# Side-chain changes in a minibinder against an OmpH family protein

The target was an OmpH family outer membrane protein from Bacteroidota.

Target sequence: MKKVLFVCLMALGAFTVTAQNKIGYISTEDLISEMPEAVKADAELKEYQQSLAQQYQDMMKELNDKDSIFVKDSMKLSASMKEIKRDELVSLYQRIQNWNNQAQDLYQQKAQEKVAPLRTKAMDAIKAVAKDNGYGYVLDASAIIVAPPGDDLLPLVRKKLGIPAPKP

Starting minibinder: MKKKKRKMRKKIEKEMKKAEKKAKGKSKKVRKIIKSFFNNLLKALDDPDDEPDLVFPQWDFELALKKVDMIIRRY

The predicted pose of the binder on its target:
């Protein structure tokens, strides 16, 4: 009598266990930052940022040089020539203002282009690890207030991607 | 964060004092425009939601200072 009840409870427990959804979590930001490709992408973004800065500096130098020449020479210019030179300075100021707005967008677009293949590789690795370890859902760590440390997928995904761990 | 905001605020206030001194011989309209310009910069700096997203915040400030210099010299 008692052993039959125990076997029935074990059988019911087995069915309910197979229906449970495991929830894992991972910081995608931490994972991507550990990937070797992230160091290269950061260096390339830094180079790109410097190229945008060089264009800005060249345009500011031109504005400052032309403004200084205009101030020095203005007393000797005709009224029509003053207006032509003034319009040149205003136009250059507007082009620099447009460049400042455009450079912000260009940098953000370049950053997304550099990160997109890393994000895809990270996502594919997360999906594979989740499948291999029975996780039905994986949340980003930013959405987690409290979770068991054993459900952090970062060590498993690090191993899947061949990311070296720091040695003691 | 608070340290960078504090340094930038001091820089804006220093440049405001310089511009107001340069503008002392100018019309009331010019002085008002300059004062309003710098007050708007200080207000934008103190906005708590503004902080992390600007890649090149220094460029807009430098260009704005150039515009103020050009306004003072024209009027």

None of these binders was made or assayed; all structures and binding effects are predictions.

## Asparagine 39 to glutamate

Asn39, in the binder's second helix, had no lasting contact with the target. Modelling its change to glutamate indicated essentially unaltered binding. The design had no reliable pose in which to examine the added charge, and the starting sequence remained the parent.

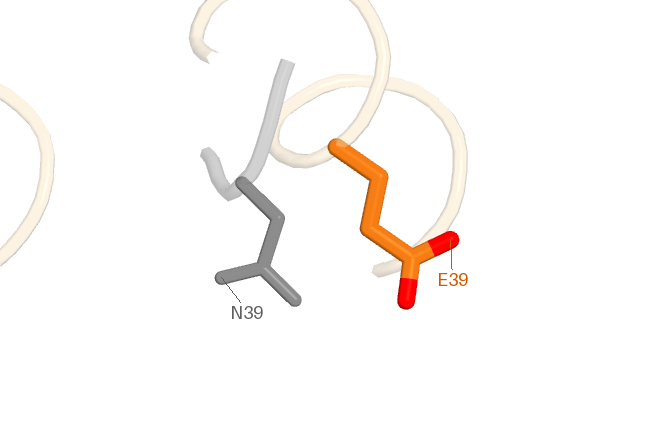
Asparagine 39 to glutamate, with the old side chain gray and the new one orange; target residues, blue in close-ups, were too distant to draw. These views use one predicted model apiece and draw its polar contacts as dashes; the text follows the consensus of the predictions, so the two can differ.

## Leucine 63 to glutamine

The binder's Leu63, in its third helix, lay against target Tyr93, Ile96 and Gln97. The glutamine variant, modelled with the target, was seemingly a weaker binder and was set aside. It could not be placed with confidence, but a long polar side chain may have suited this largely nonpolar patch poorly.

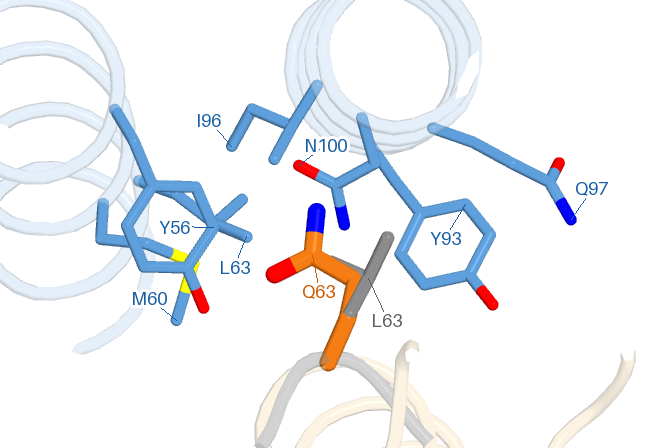
Leucine 63 to glutamine, overlaid on the parent's pose near target Tyr93, Ile96 and Gln97.

## Arginine 74 to phenylalanine

Near the end of the third helix, binder Arg74 rested against target Arg86, bringing like charges together. Upon its change to phenylalanine, the complex was predicted to form far more readily. The ring met target Phe70, Arg86, Leu89 and Val90, probably replacing repulsion with hydrophobic packing. Farther along the helix, binder Trp59 gained contact with target Trp99 but lost a backbone hydrogen bond to target Tyr56. This design became the parent.

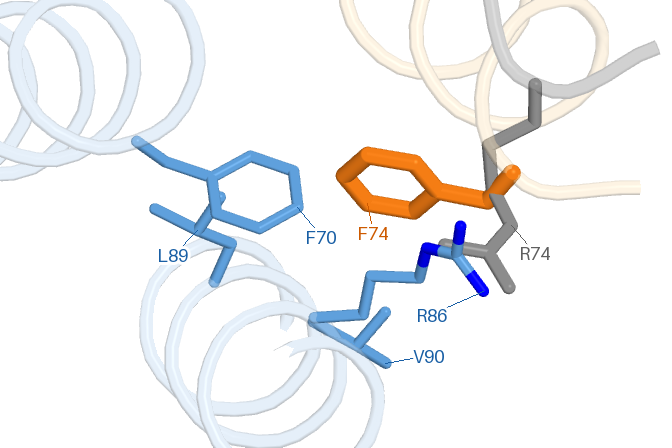
Arginine 74 to phenylalanine, with target Phe70, Arg86, Leu89 and Val90.

## Leucine 63 to alanine

In this parent, binder Leu63 touched target Tyr56, Met60, Tyr93, Ile96, Gln97 and Asn100, with a backbone hydrogen bond to Tyr93. The prediction for alanine was severely impaired binding, and leucine stayed. No dependable pose emerged, though a lone methyl group plausibly gave up packing without offering a polar interaction in return.

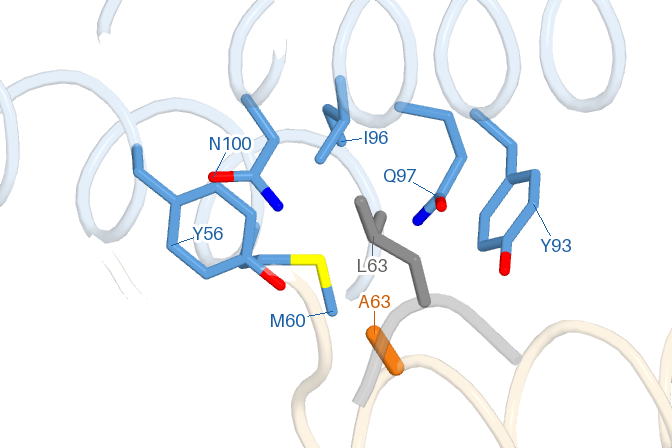
Leucine 63 to alanine, with target Tyr56, Met60, Tyr93, Ile96, Gln97 and Asn100.

## Lysine 66 to valine

Binder Lys66 leaned on the target's Leu63 and Tyr93, hydrogen-bonded to its Asn64 and formed a salt bridge with its Asp67. The modelled valine variant seemed little different as a binder and was not kept. Val66 retained only Tyr93, while binder Phe56 gained target Ala53. The lysine's polar bonds may have contributed little overall, as often happens where water competes for them.

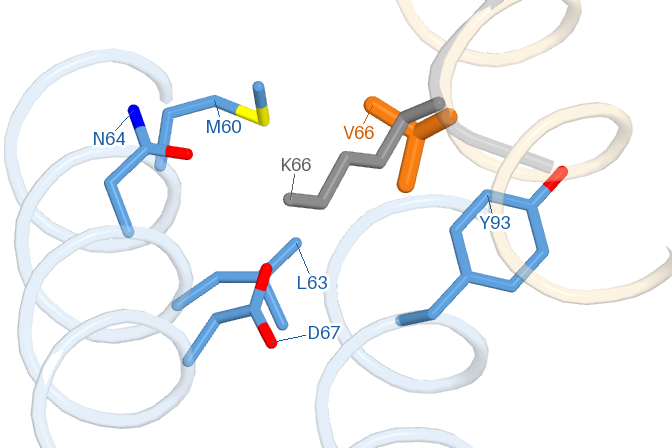
Lysine 66 to valine, with target Leu63, Asn64, Asp67 and Tyr93.

## Leucine 63 to valine

Binder Leu63 spanned the target surface from Tyr56 and Met60 to Ile96 and Gln97. Upon its change to valine, the computed complex formed less readily, and the parent stood. Val63 reached only target Tyr56 and Tyr93, and binder Asp60 lost its hydrogen bond to target Asn100. The shorter side chain probably left the patch underfilled, with no polar group to compensate.

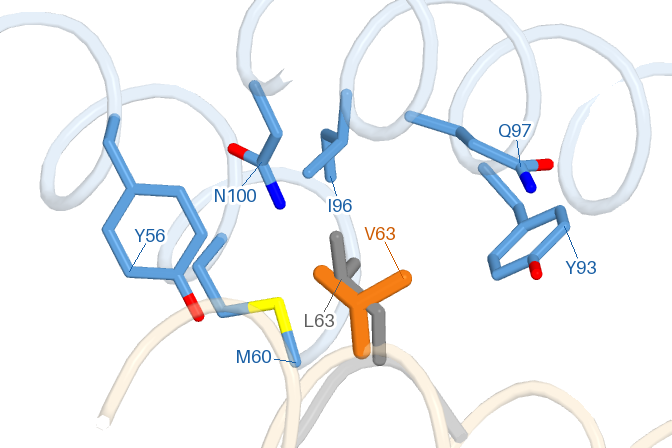
Leucine 63 to valine, with target Tyr56, Met60, Tyr93, Ile96, Gln97 and Asn100.

## Arginine 73 to glutamine

Binder Arg73, late in the third helix, formed a salt bridge with target Asp67. Modelling glutamine there gave greatly impaired binding, and the change was dropped. The pose was uncertain, but a neutral amide cannot complete an ion pair, which may account for the loss.

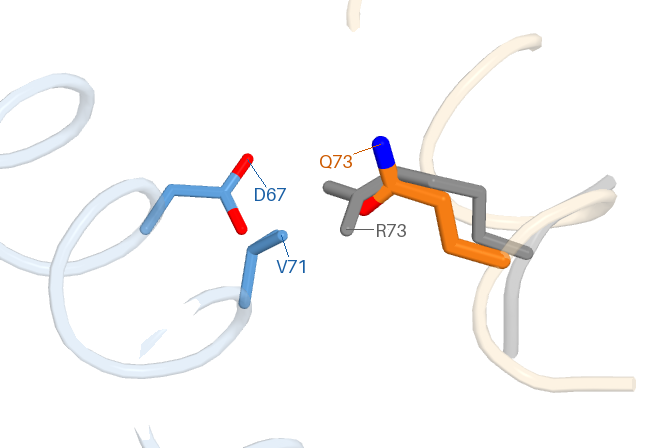
Arginine 73 to glutamine, overlaid on the parent's pose with target Asp67 and Val71.

## Arginine 73 to tyrosine

The same binder arginine, partner to target Asp67, was changed to tyrosine. Modelled in complex, this variant appeared a much weaker binder and was not retained. Although its position was unresolved, the result suggested that a ring bearing a hydrogen-bond donor could not stand in for the charge.

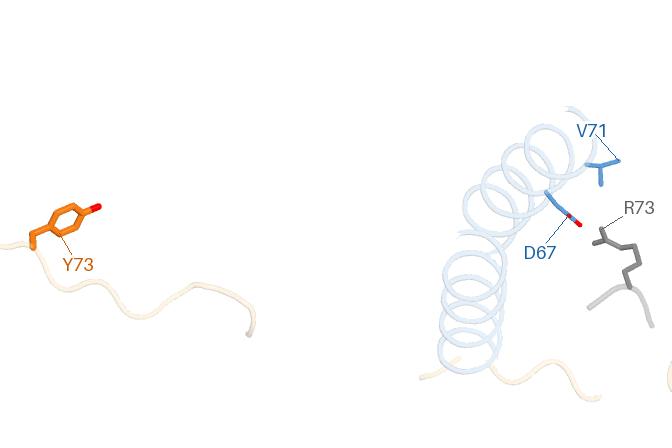
Arginine 73 to tyrosine, overlaid on the parent's pose with target Asp67 and Val71.

## Arginine 73 to phenylalanine

Phenylalanine put a nonpolar ring where binder Arg73 had paired with target Asp67. Upon this change, the complex was expected to form much less readily, so arginine stayed. There was no trustworthy pose to inspect. Loss of the salt bridge, shared with the glutamine and tyrosine designs, was the simplest explanation.

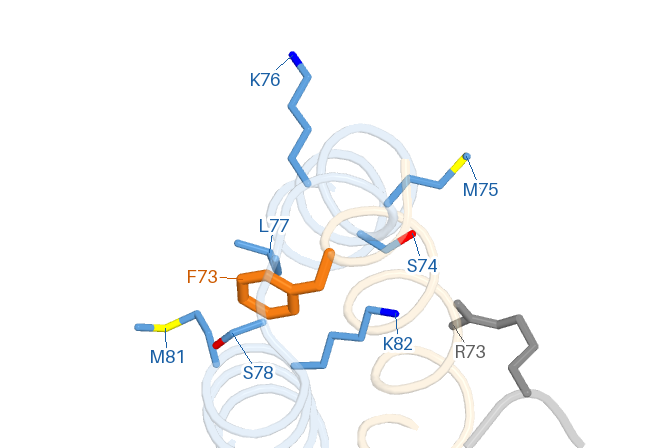
Arginine 73 to phenylalanine, overlaid on the parent's pose with target Ser74 through Ser78, Met81 and Lys82.

## Phenylalanine 74 to leucine

Binder Phe74 sat among target Phe70, Arg86, Leu89 and Val90. The computed result for leucine was sharply impaired binding, and the parent was kept. Leu74 held Phe70 and Arg86 but missed Leu89 and Val90. Hydrophobicity alone was apparently insufficient without the ring's reach and broad face.

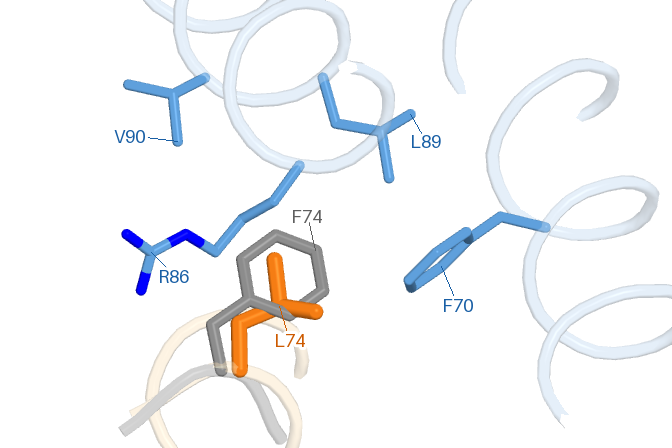
Phenylalanine 74 to leucine, with target Phe70, Arg86, Leu89 and Val90.

## Phenylalanine 74 to methionine

Methionine offered a flexible chain where the binder's ring had bridged target Phe70, Arg86, Leu89 and Val90. The modelled variant seemed to bind more weakly and was passed over. Met74 kept Arg86 and Leu89 but lost Phe70 and Val90. Like leucine, it covered only part of the patch, which probably explained the decline.

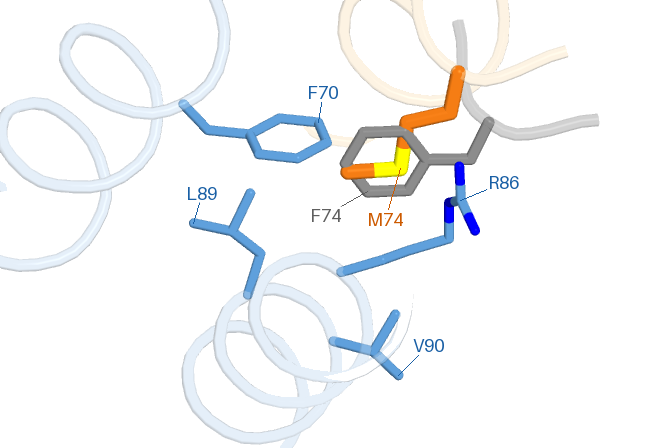
Phenylalanine 74 to methionine, with target Phe70, Arg86, Leu89 and Val90.

## Phenylalanine 37 to leucine

Phe37, in the binder's second helix, made no persistent contact with the target. Upon its change to leucine, the complex was predicted to form more readily. Leu37 only grazed target Tyr93. Binder Lys66 gained packing against target Asp67, while binder Trp59 and Leu63 lost some contacts. These shifts did not explain the gain, which may have come from packing within the binder. The design, carrying Leu37 and Phe74, became the parent.

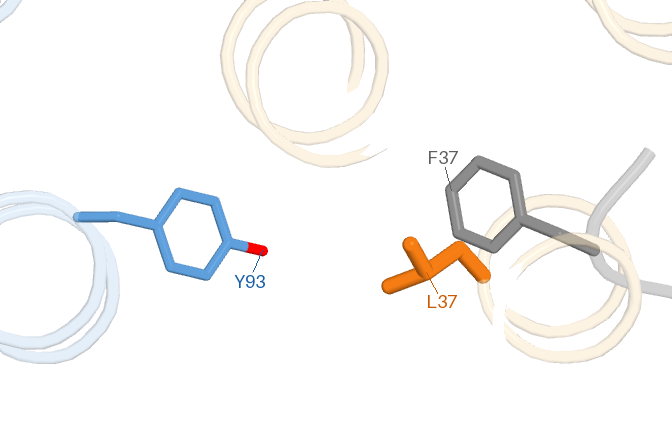
Phenylalanine 37 to leucine, with target Tyr93.

## Tryptophan 59 to lysine

Binder Trp59, in the third helix, covered target Leu52, Ala53, Tyr56, Asn100 and Ala103, with a backbone hydrogen bond to Tyr56. Modelling lysine there indicated heavily impaired binding, and tryptophan was retained. Lys59 touched Tyr56 and hydrogen-bonded to Asn100, but the pose shifted: binder Val55 left target Gln104 and Tyr107, and binder Phe56 left target Gln49. The broad indole had probably anchored this end of the helix in a way that a slender, charged chain could not.

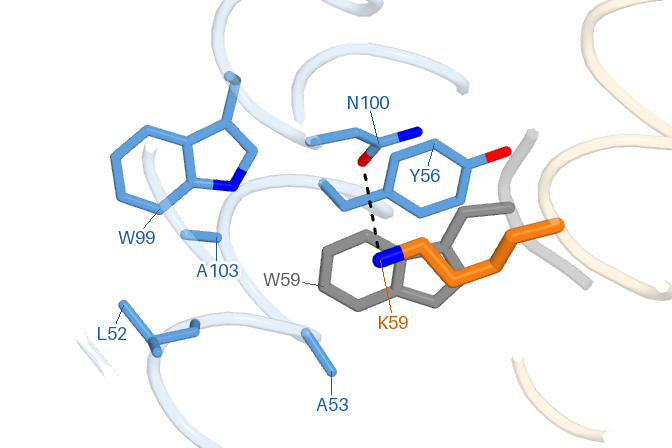
Tryptophan 59 to lysine, with target Leu52, Ala53, Tyr56, Trp99, Asn100 and Ala103.

## Valine 55 to asparagine

Early in the third helix, binder Val55 contacted target Gln104 and Tyr107. The asparagine variant, as modelled, seemed to bind about equally well and was not adopted. Asn55 merely brushed target Gln49, and binder Phe56 lost target Gln49 and Leu52. Binder Leu54, however, took up contact with target Tyr107, perhaps offsetting those losses.

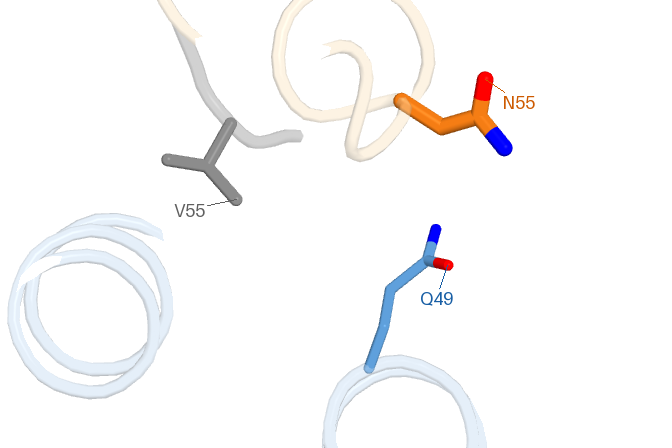
Valine 55 to asparagine, with the parent overlaid on the new pose beside target Gln49.

## Leucine 63 to serine

In the Leu37 parent, binder Leu63 rested on target Tyr93, Ile96 and Gln97. Upon its change to serine, the modelled complex formed about as readily, and the parent stood. Ser63 touched Tyr93, made a backbone hydrogen bond to it and also hydrogen-bonded to Gln97. A compact hydroxyl may have repaid lost packing where alanine and valine could not, and where glutamine was perhaps too long. Those designs had different parents, however, so the comparison was imperfect.

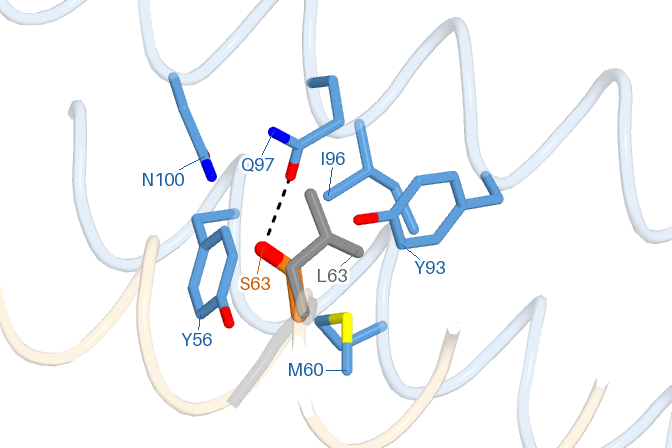
Leucine 63 to serine, with target Tyr93, Ile96 and Gln97.

## Aspartate 69 to serine

Binder Asp69 lay near target Asp67, another negative charge. The prediction for serine was practically unaltered binding, and aspartate stayed. Ser69 had no stable target contact, while binder Arg73 gained packing against target Val71. Any repulsion between the aspartates had presumably been mild.

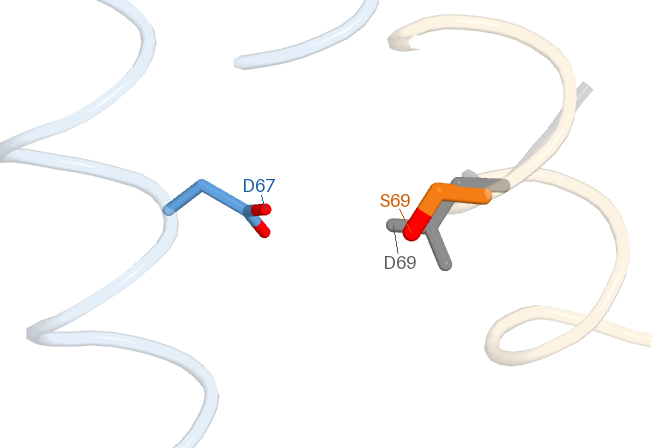
Aspartate 69 to serine, with target Asp67.

## Lysine 67 to alanine

Binder Lys67, midway along the third helix, lay against target Tyr93. The alanine variant, modelled with the target, was seemingly a far stronger binder and was carried forward. Ala67 still touched Tyr93. Binder Val55 moved from target Gln104 and Tyr107 to Gln49, while binder Phe56 exchanged target Gln49 for Tyr107. A small, helix-favoring residue may have let the helix settle more comfortably, although the contacts alone did not account for so large a gain.

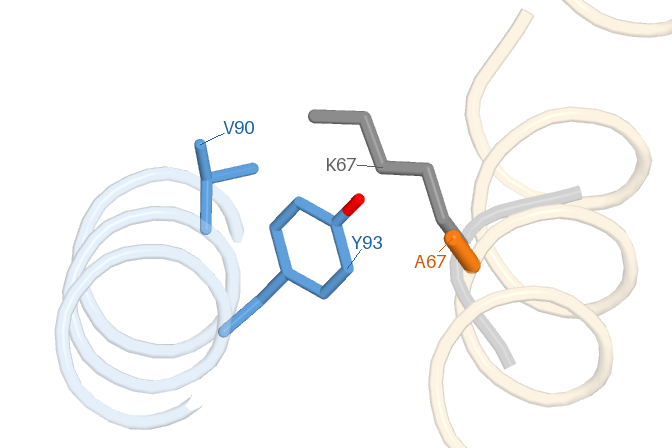
Lysine 67 to alanine, with target Val90 and Tyr93.

## The resulting design and the target's preferences

The best design combined arginine 74 to phenylalanine, phenylalanine 37 to leucine and lysine 67 to alanine. It was predicted to bind far better than the starting sequence, through a confidently modelled interface.

Final minibinder: MKKKKRKMRKKIEKEMKKAEKKAKGKSKKVRKIIKSLFNNLLKALDDPDDEPDLVFPQWDFELALKAVDMIIRFY

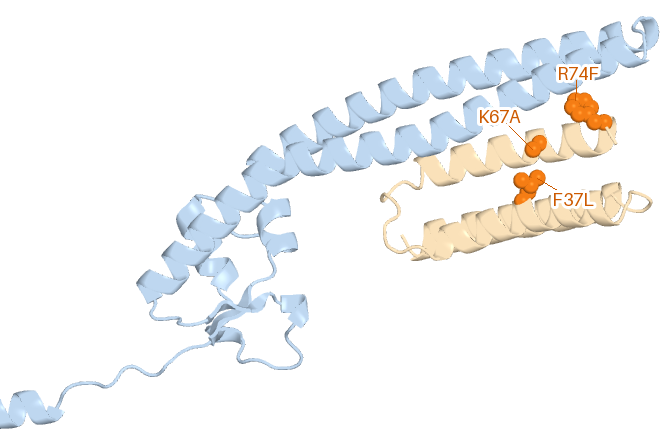
The whole final complex, with the target pale blue, the binder pale orange and side chains that differ from the start as orange spheres.

The predictions favored an interface carried by the binder's third helix. It relied on a broad aromatic residue, Trp59, over target Leu52, Tyr56 and Ala103; a positive Arg73 opposite target Asp67; and the ring of Phe74 against target Phe70, Arg86 and Leu89. Between these, binder position 63 suited leucine packed against target Tyr93, Ile96 and Gln97, though a hydrogen-bonding serine matched it in one parent. Alanine was preferred to lysine at binder position 67, and leucine to phenylalanine at 37. Binder positions 39, 55, 66 and 69 each tolerated the one change tried.

The models argued against lysine at binder position 59, against glutamine, alanine or valine at 63, and against neutral replacements at 73. At 74, they disfavored both a positive charge beside target Arg86 and aliphatic side chains that covered only part of the patch.